# Designing a nanobody against a BFN domain-containing protein

The target is a BFN domain-containing protein from a Planctomycetota bacterium.

Target sequence: MSRTLAHVTKLVQVDGHSHQLLHISEVDGERTLEVMIERNALIAIRSALVGEKNTRPITSDLCTSIIHGLNGTVHETEIHHFDNGTYFAELRLSDSSGKAISIDCRPSDAIAVCLQVNAPIYISETVWDKV

Starting nanobody, numbered sequentially along the chain: QVQLVESGGGLVQAGGSLRLACIASGRTSIIYVVAWFRQAPGKEREFVAAIRRISGYPYYGESVKGRFTISRDNAKNTVYLQMNRLKPEDTAVYFCAALDSRVFYWDDPDSMNFWGQGTQVTVSS

In silico complex, binder last:
């Protein structure tokens, strides 16, 4: 399956609403996804982008700490499927022995983790074709 | 628990097609991934294909990529393996397996929680 490298280009906070918008764009192209995300996910992604540390660790900080504590390595995420308004992502990592692991995730969680560890974000062509 | 029953195996000429089905029963709501493995005589089980139950996202072993297609029908708790352009080296017992975890070691049969009994596929030259 073909896929393209992407990056977060915009976070849109919508006051009075529980859902916010995440803009993910191709690095070497002009296509953009808009993903509806929860406010806590927006905070996690924003913190990772600007390098701000929260006073207390948030859920994505715990996730990266658990991975590191178990000697795992985060390799990448890919947004690989879109169905009935829901985007599906996969977090790809390896365990301490180097075995490959795929974990089903929400895009927002996978992106927050990947941003914290400087891992690439991909979007599949099949997702691009549906938006 | 979960029970898996395979069907659709048989004898086919090289270049032909078969469609396998894996029907899940029991606590099917705990299943995150359904996978197919195969075992030829004297060989270890080999990963063939897998599918995530909810999203339908597929995984394929290198030896079958482009020839086999995995799909699911969640209303029937059934996963299908469409096998096209079959070769004699595809001859094996095909086993359905299911995983009750979101963490998928997709090429590791020891990580699977439930197994079917297997169905024989024989491809003659």
């Amino acid at each position: 399956m073909s896929r393209t490298l992407a990056h977060v280009t915009k976070l849109v906070q919508v006051d009075g609403h529980s859902h916010q918008l995440l803009h993910i764009s191709e690095v070497d192209g002009e296509r953009t996804l808009e993903v509806m995300i929860e406010r806590n996910a927006l905070i996690a992604i924003r913190s990772a982008l600007v390098g701000e540390k929260n006073t207390r660790p948030i859920t994505s900080d715990l996730c990266t700490s658990i991975i590191h504590g178990l000697n795992g390595t985060v390799h990448e995420t890919e947004i690989h499927h879109f169905d009935n308004g829901t985007y599906f992502a996969e977090l790809r990592l390896s365990d301490s022995s180097g075995k490959a692991i795929s974990i089903d995730c929400r895009p927002s969680d996978a992106i927050a983790v990947c941003l914290q560890v400087n891992a690439p974000i991909y979007i599949s062509e099949t997702v691009w074709d549906k938006v | 628990q979960v029970q898996l029953v395979e069907s659709g195996g048989g004898l086919v000429q090289a270049g032909g097609s078969l469609r396998l089905a894996c029907i899940a029963s029991g606590r099917t709501s705990i299943i995150y991934v359904v996978a197919w493995f195969r075992q030829a005589p004297g060989k270890e089980r080999e990963f063939v294909a897998a599918i995530r139950r909810i999203s339908g996202y597929p995984y394929y072993g290198e030896s079958v990529k482009g020839r086999f297609t995995i799909s699911r029908d969640n209303a029937k708790n059934t996963v299908y393996l469409q096998m096209n352009r079959l070769k004699p080296e595809d001859t094996a017992v095909y086993f359905c397996a299911a995983l009750d975890s979101r963490v998928f070691y997709w090429d590791d049969p020891d990580s699977m929680n439930f197994w079917g009994q297997g169905t024989q596929v024989t491809v003659s030259s």

Every structure and binding effect described here is predicted by computation, not measured.

## 1. Positions 55 and 107

What happens when the binder takes S55->T in CDR2 and D107->E in CDR3?

The pair is predicted to stabilize the complex and becomes the parent sequence, the basis for further mutation. T55 still rests against target H81 and F88, though a backbone hydrogen bond to H81 is lost. Neither residue at 107 holds a steady target contact. Nearby, binder W106 gains a backbone hydrogen bond with target A100, while Y105 loses its bond to target D95. Neither mutation can be credited alone.

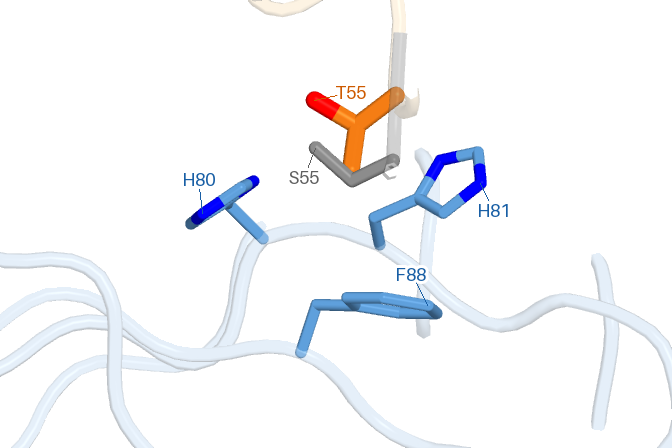
S55->T beside target H80, H81 and F88, with the old side chain gray, the new one orange and target residues blue. Throughout, dashed lines are the polar contacts of just the one model drawn; the text counts only contacts that most of the models share.

## 2. Positions 102 and 104

How does CDR3 respond to R102->K with F104->V?

This variant is predicted to destabilize the complex greatly and is dropped. In the parent sequence, binder R102 forms a salt bridge with target D104, and both mutated positions make backbone hydrogen bonds, to target D104 and S102 respectively. The variant cannot be placed reliably on the target, so its contacts are unknown.

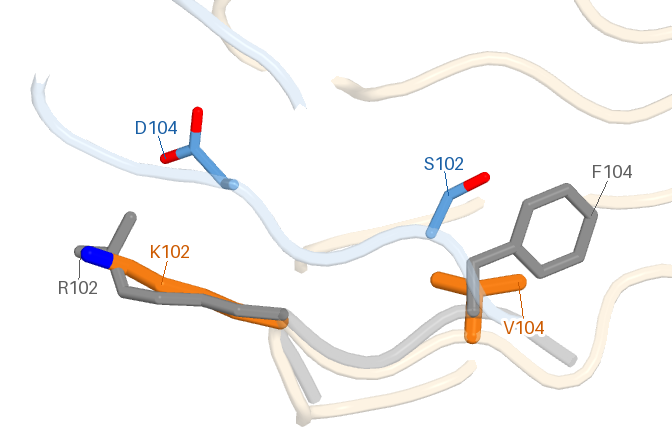
R102->K and F104->V, with target S102 and D104.

## 3. Position 54

What does I54->E do in CDR2?

It is predicted to stabilize the complex and is carried forward. Isoleucine only grazes target F88, whereas glutamate lies against it. That closer fit may outweigh the cost of bringing a negative charge near target D104.

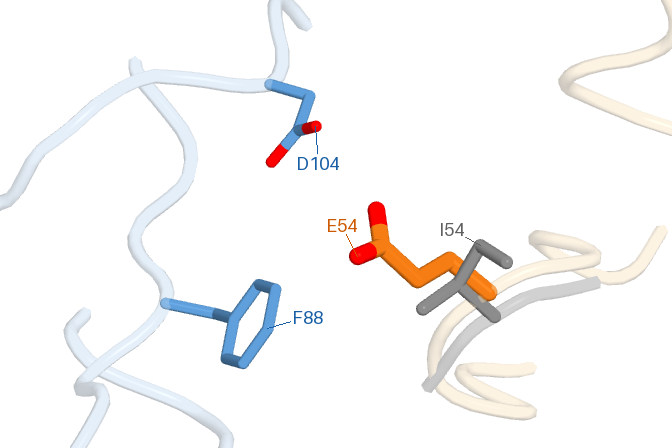
I54->E near target F88 and D104.

## 4. Position 55

How does the CDR2 mutation T55->Y fare?

Predicted stability is about unchanged, so threonine stays. Tyrosine keeps the contacts with target H81 and F88 and adds hydrogen bonds to H80 and D104. However, binder E54 leaves target F88, and binder Y57 loses a hydrogen bond to target R92. Gains and losses may cancel.

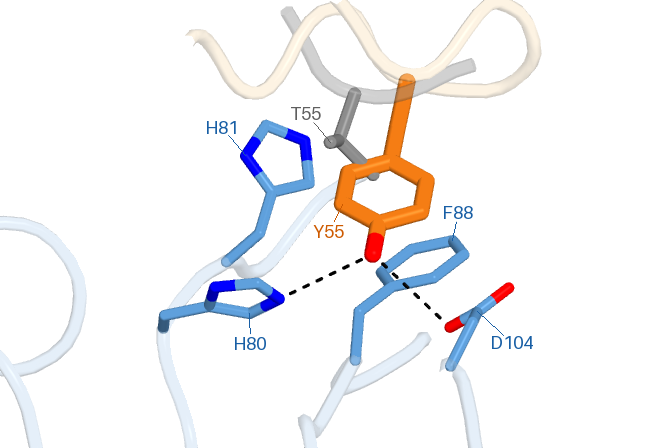
T55->Y among target H80, H81, F88 and D104.

## 5. Position 106

What follows from W106->I in CDR3?

The mutation is predicted to stabilize the complex and joins the parent sequence. Tryptophan leans on target A100, while isoleucine makes a backbone hydrogen bond with it and touches target S102. Binder R52 and Y59 also gain hydrogen bonds to S102. The smaller side chain may let both loops settle closer to this strand.

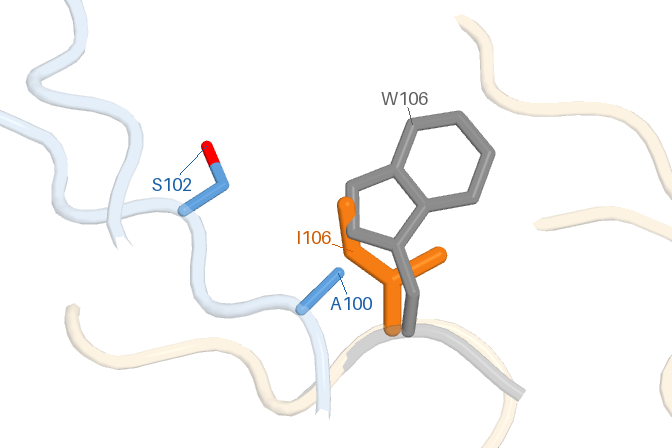
W106->I beside target A100 and S102.

## 6. Position 102

What is the effect of R102->Y in CDR3?

It is predicted to destabilize the complex, and arginine is retained. The backbone hydrogen bond with target D104 survives, but the salt bridge and packing against that residue disappear. Neutral tyrosine cannot pair charges with aspartate, which probably accounts for the loss.

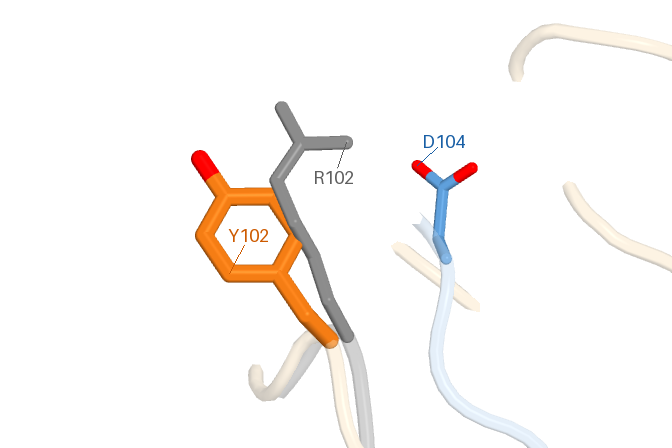
R102->Y with target D104.

## 7. Position 55

What about T55->R in CDR2?

A large destabilization is predicted, and the variant is set aside. Arginine keeps touching target H81 and F88 and forms a salt bridge with target D104, but gives up threonine's contact with H80. Binder E54 also leaves target F88, as it does with the tolerated tyrosine. These changes do not readily explain so large a penalty.

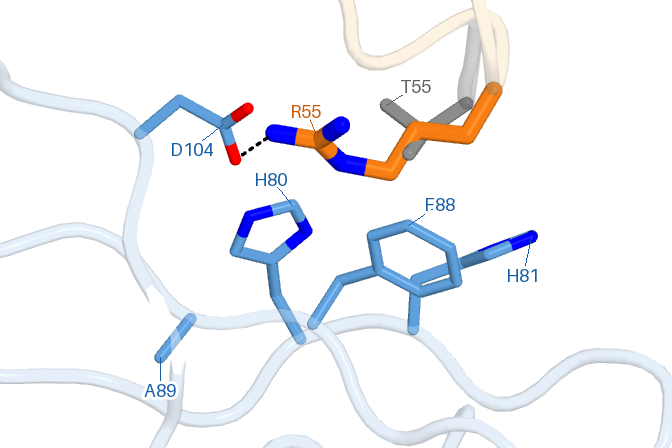
T55->R near target H80, H81, F88 and D104.

## 8. Position 104

What changes with F104->L in CDR3?

The complex is predicted to be about as stable as before, and the parent sequence stands. Both residues hydrogen-bond to target S102 through the backbone, although binder R52 loses a bond to S102 in the variant. The aromatic ring itself appears dispensable.

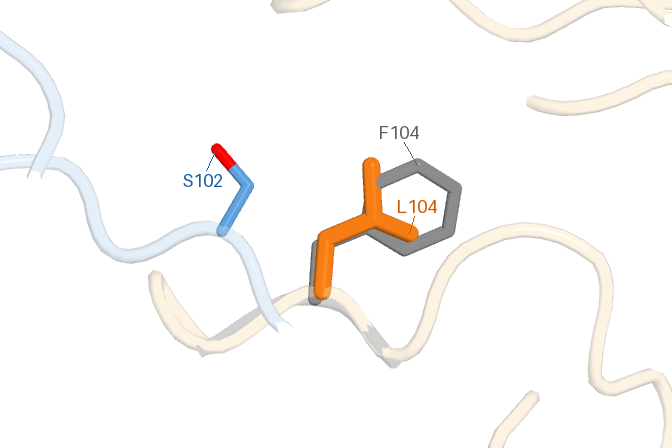
F104->L beside target S102.

## 9. Positions 103 and 104

How do V103->I and F104->H act together in CDR3?

They are predicted to destabilize the complex severely and are not kept. Binder V103 had touched target I103, and binder F104 had paired with the backbone of target S102. No dependable binding arrangement emerges for the variant, so neither extra bulk nor extra polarity can be singled out.

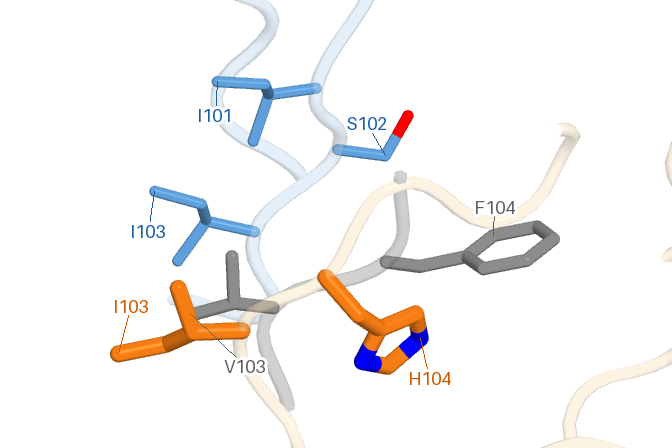
V103->I and F104->H, with target I101, S102 and I103.

## 10. Position 103

Where does V103->A in CDR3 lead?

Stabilization is predicted, and alanine enters the parent sequence. Like valine, it contacts target I103, and binder Y105 now regains its hydrogen bond to target D95. A smaller side chain may help the loop lie flat along the target strand.

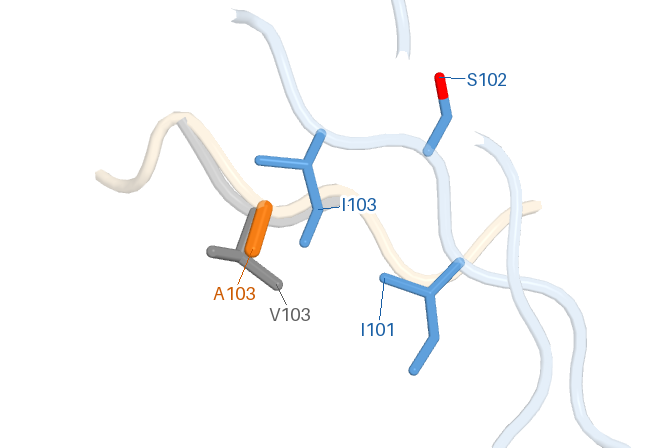
V103->A next to target I101, S102 and I103.

## 11. Position 59

What does Y59->R bring to CDR2?

This mutation is predicted to destabilize the complex, so tyrosine remains. Tyrosine both presses against and hydrogen-bonds to target E90 and S102. Arginine keeps a bond to S102 and forms a salt bridge with E90, but loses the packing and approaches positively charged target R92. Those costs may exceed the new attraction.

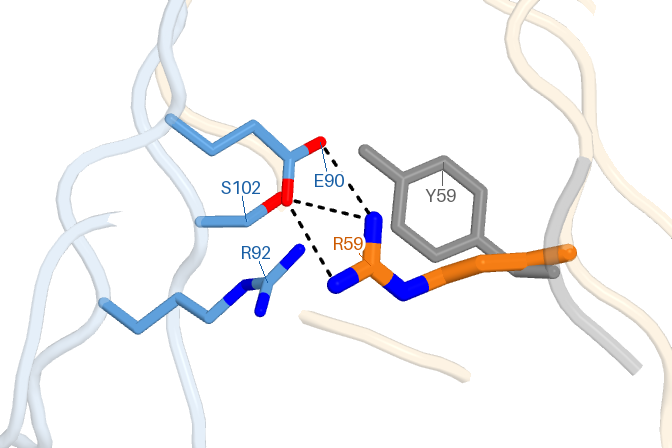
Y59->R near target E90, R92 and S102.

## 12. Position 57

How does Y57->N affect the complex?

It is predicted to destabilize it and is discarded. This CDR2 tyrosine lies against target H80 and E90 and hydrogen-bonds to R92. Asparagine still touches H80 and bonds to E90, but loses R92, while binder Y59 loses its bond to target S102. Tyrosine's reach and broad ring probably matter.

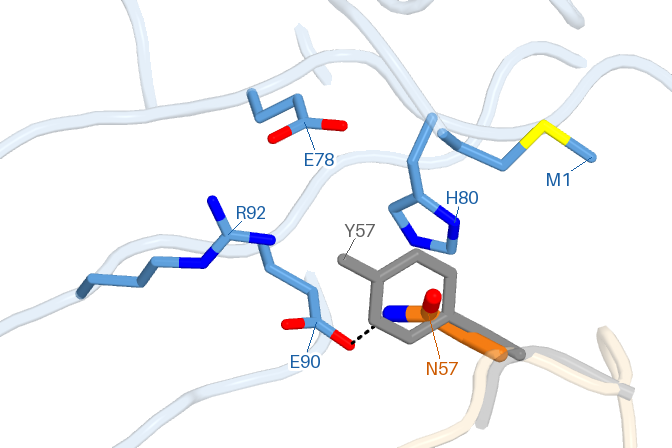
Y57->N with target H80, E90 and R92.

## 13. Positions 58 and 112

What comes of P58->T in CDR2 with M112->F in CDR3?

The combination is predicted to destabilize the complex and is not adopted. Proline only brushes target M1, and threonine makes no lasting contact. Neither residue at 112 steadily touches the target. The contacts leave this result unexplained, though altered loop shape is a possibility.

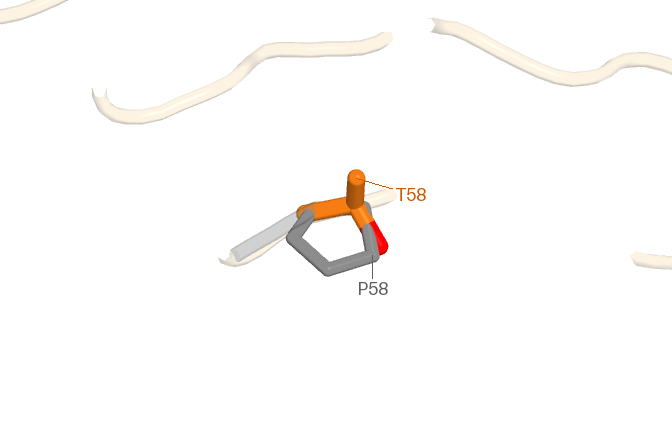
P58->T, with no target residue close enough to draw.

## 14. Positions 57 and 105

How does the binder fare with Y57->L in CDR2 and Y105->D in CDR3?

Strong destabilization is predicted, and both tyrosines stay. Leucine keeps only the contact with target H80, losing E90 and R92. Y105 had hydrogen-bonded to target D95 and nestled against D95, K99 and I101. Aspartate loses all of this and puts a like charge near D95. Either mutation could contribute.

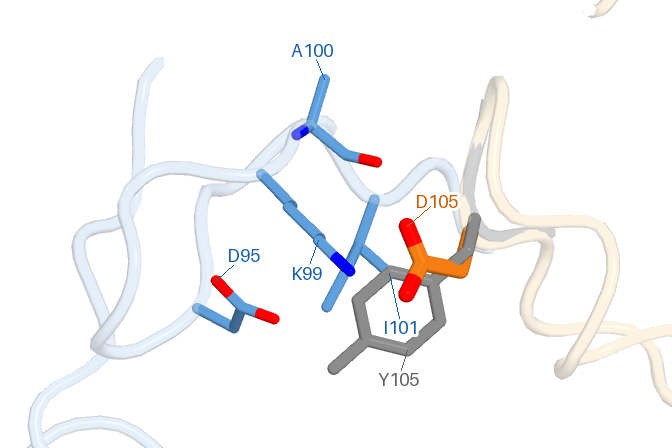
Y105->D near target D95, K99 and I101.

## 15. Positions 57 and 104

What if Y57->L in CDR2 is paired with F104->D in CDR3?

This pair is predicted to destabilize the complex heavily and is left behind. Leucine again touches only target H80. The binder's new aspartate keeps the backbone bond with target S102, but binder R52 and Y59 lose hydrogen bonds to S102, and I106 loses its bond to target A100. The two mutations' effects cannot be separated.

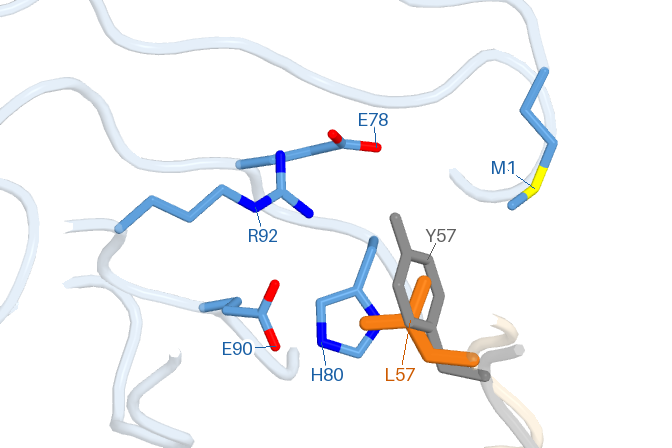
Y57->L with target H80, E90 and R92.

## What this target wants from a binder

The best design is variant 10, which carries I54->E, S55->T, V103->A, W106->I and D107->E. It is predicted to form a far more stable complex than the starting nanobody, with a confidently modelled interface.

Final sequence: QVQLVESGGGLVQAGGSLRLACIASGRTSIIYVVAWFRQAPGKEREFVAAIRRETGYPYYGESVKGRFTISRDNAKNTVYLQMNRLKPEDTAVYFCAALDSRAFYIEDPDSMNFWGQGTQVTVSS

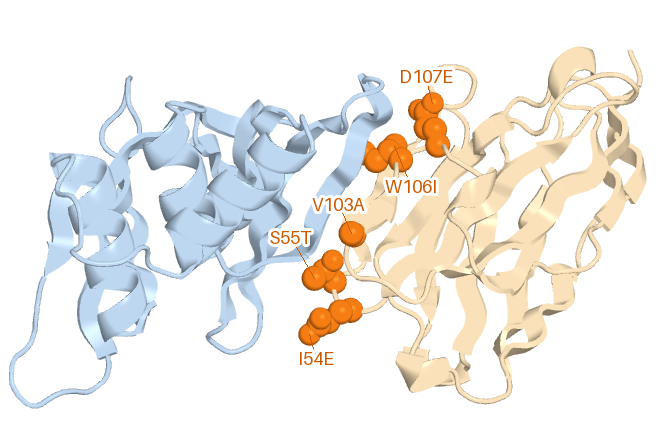
The final complex, with the target pale blue, the binder pale orange and side chains that differ from the start as orange spheres.

In CDR3, the predictions favor backbone pairing of binder positions 102, 104 and 106 with target D104, S102 and A100. They prefer arginine at binder 102, small alanine at 103, hydrophobic phenylalanine or leucine at 104, and isoleucine over tryptophan at 106. Binder Y105 covers target D95, K99 and I101, and binder D108 forms a salt bridge with K99, though neither is tested alone.

In CDR2, they favor glutamate at 54 and threonine or tyrosine at 55, beside target F88, and tyrosines at 57 and 59 across target H80, E90, R92 and S102. Binder R52, never mutated, pairs with target E90.

The predictions argue against arginine at binder 55 or 59, even though each offers a salt bridge, and against shortening Y57 or removing the charge of R102. Valine, histidine or aspartate at binder 104 and aspartate at 105 also warrant caution, although each fares badly only in a paired test.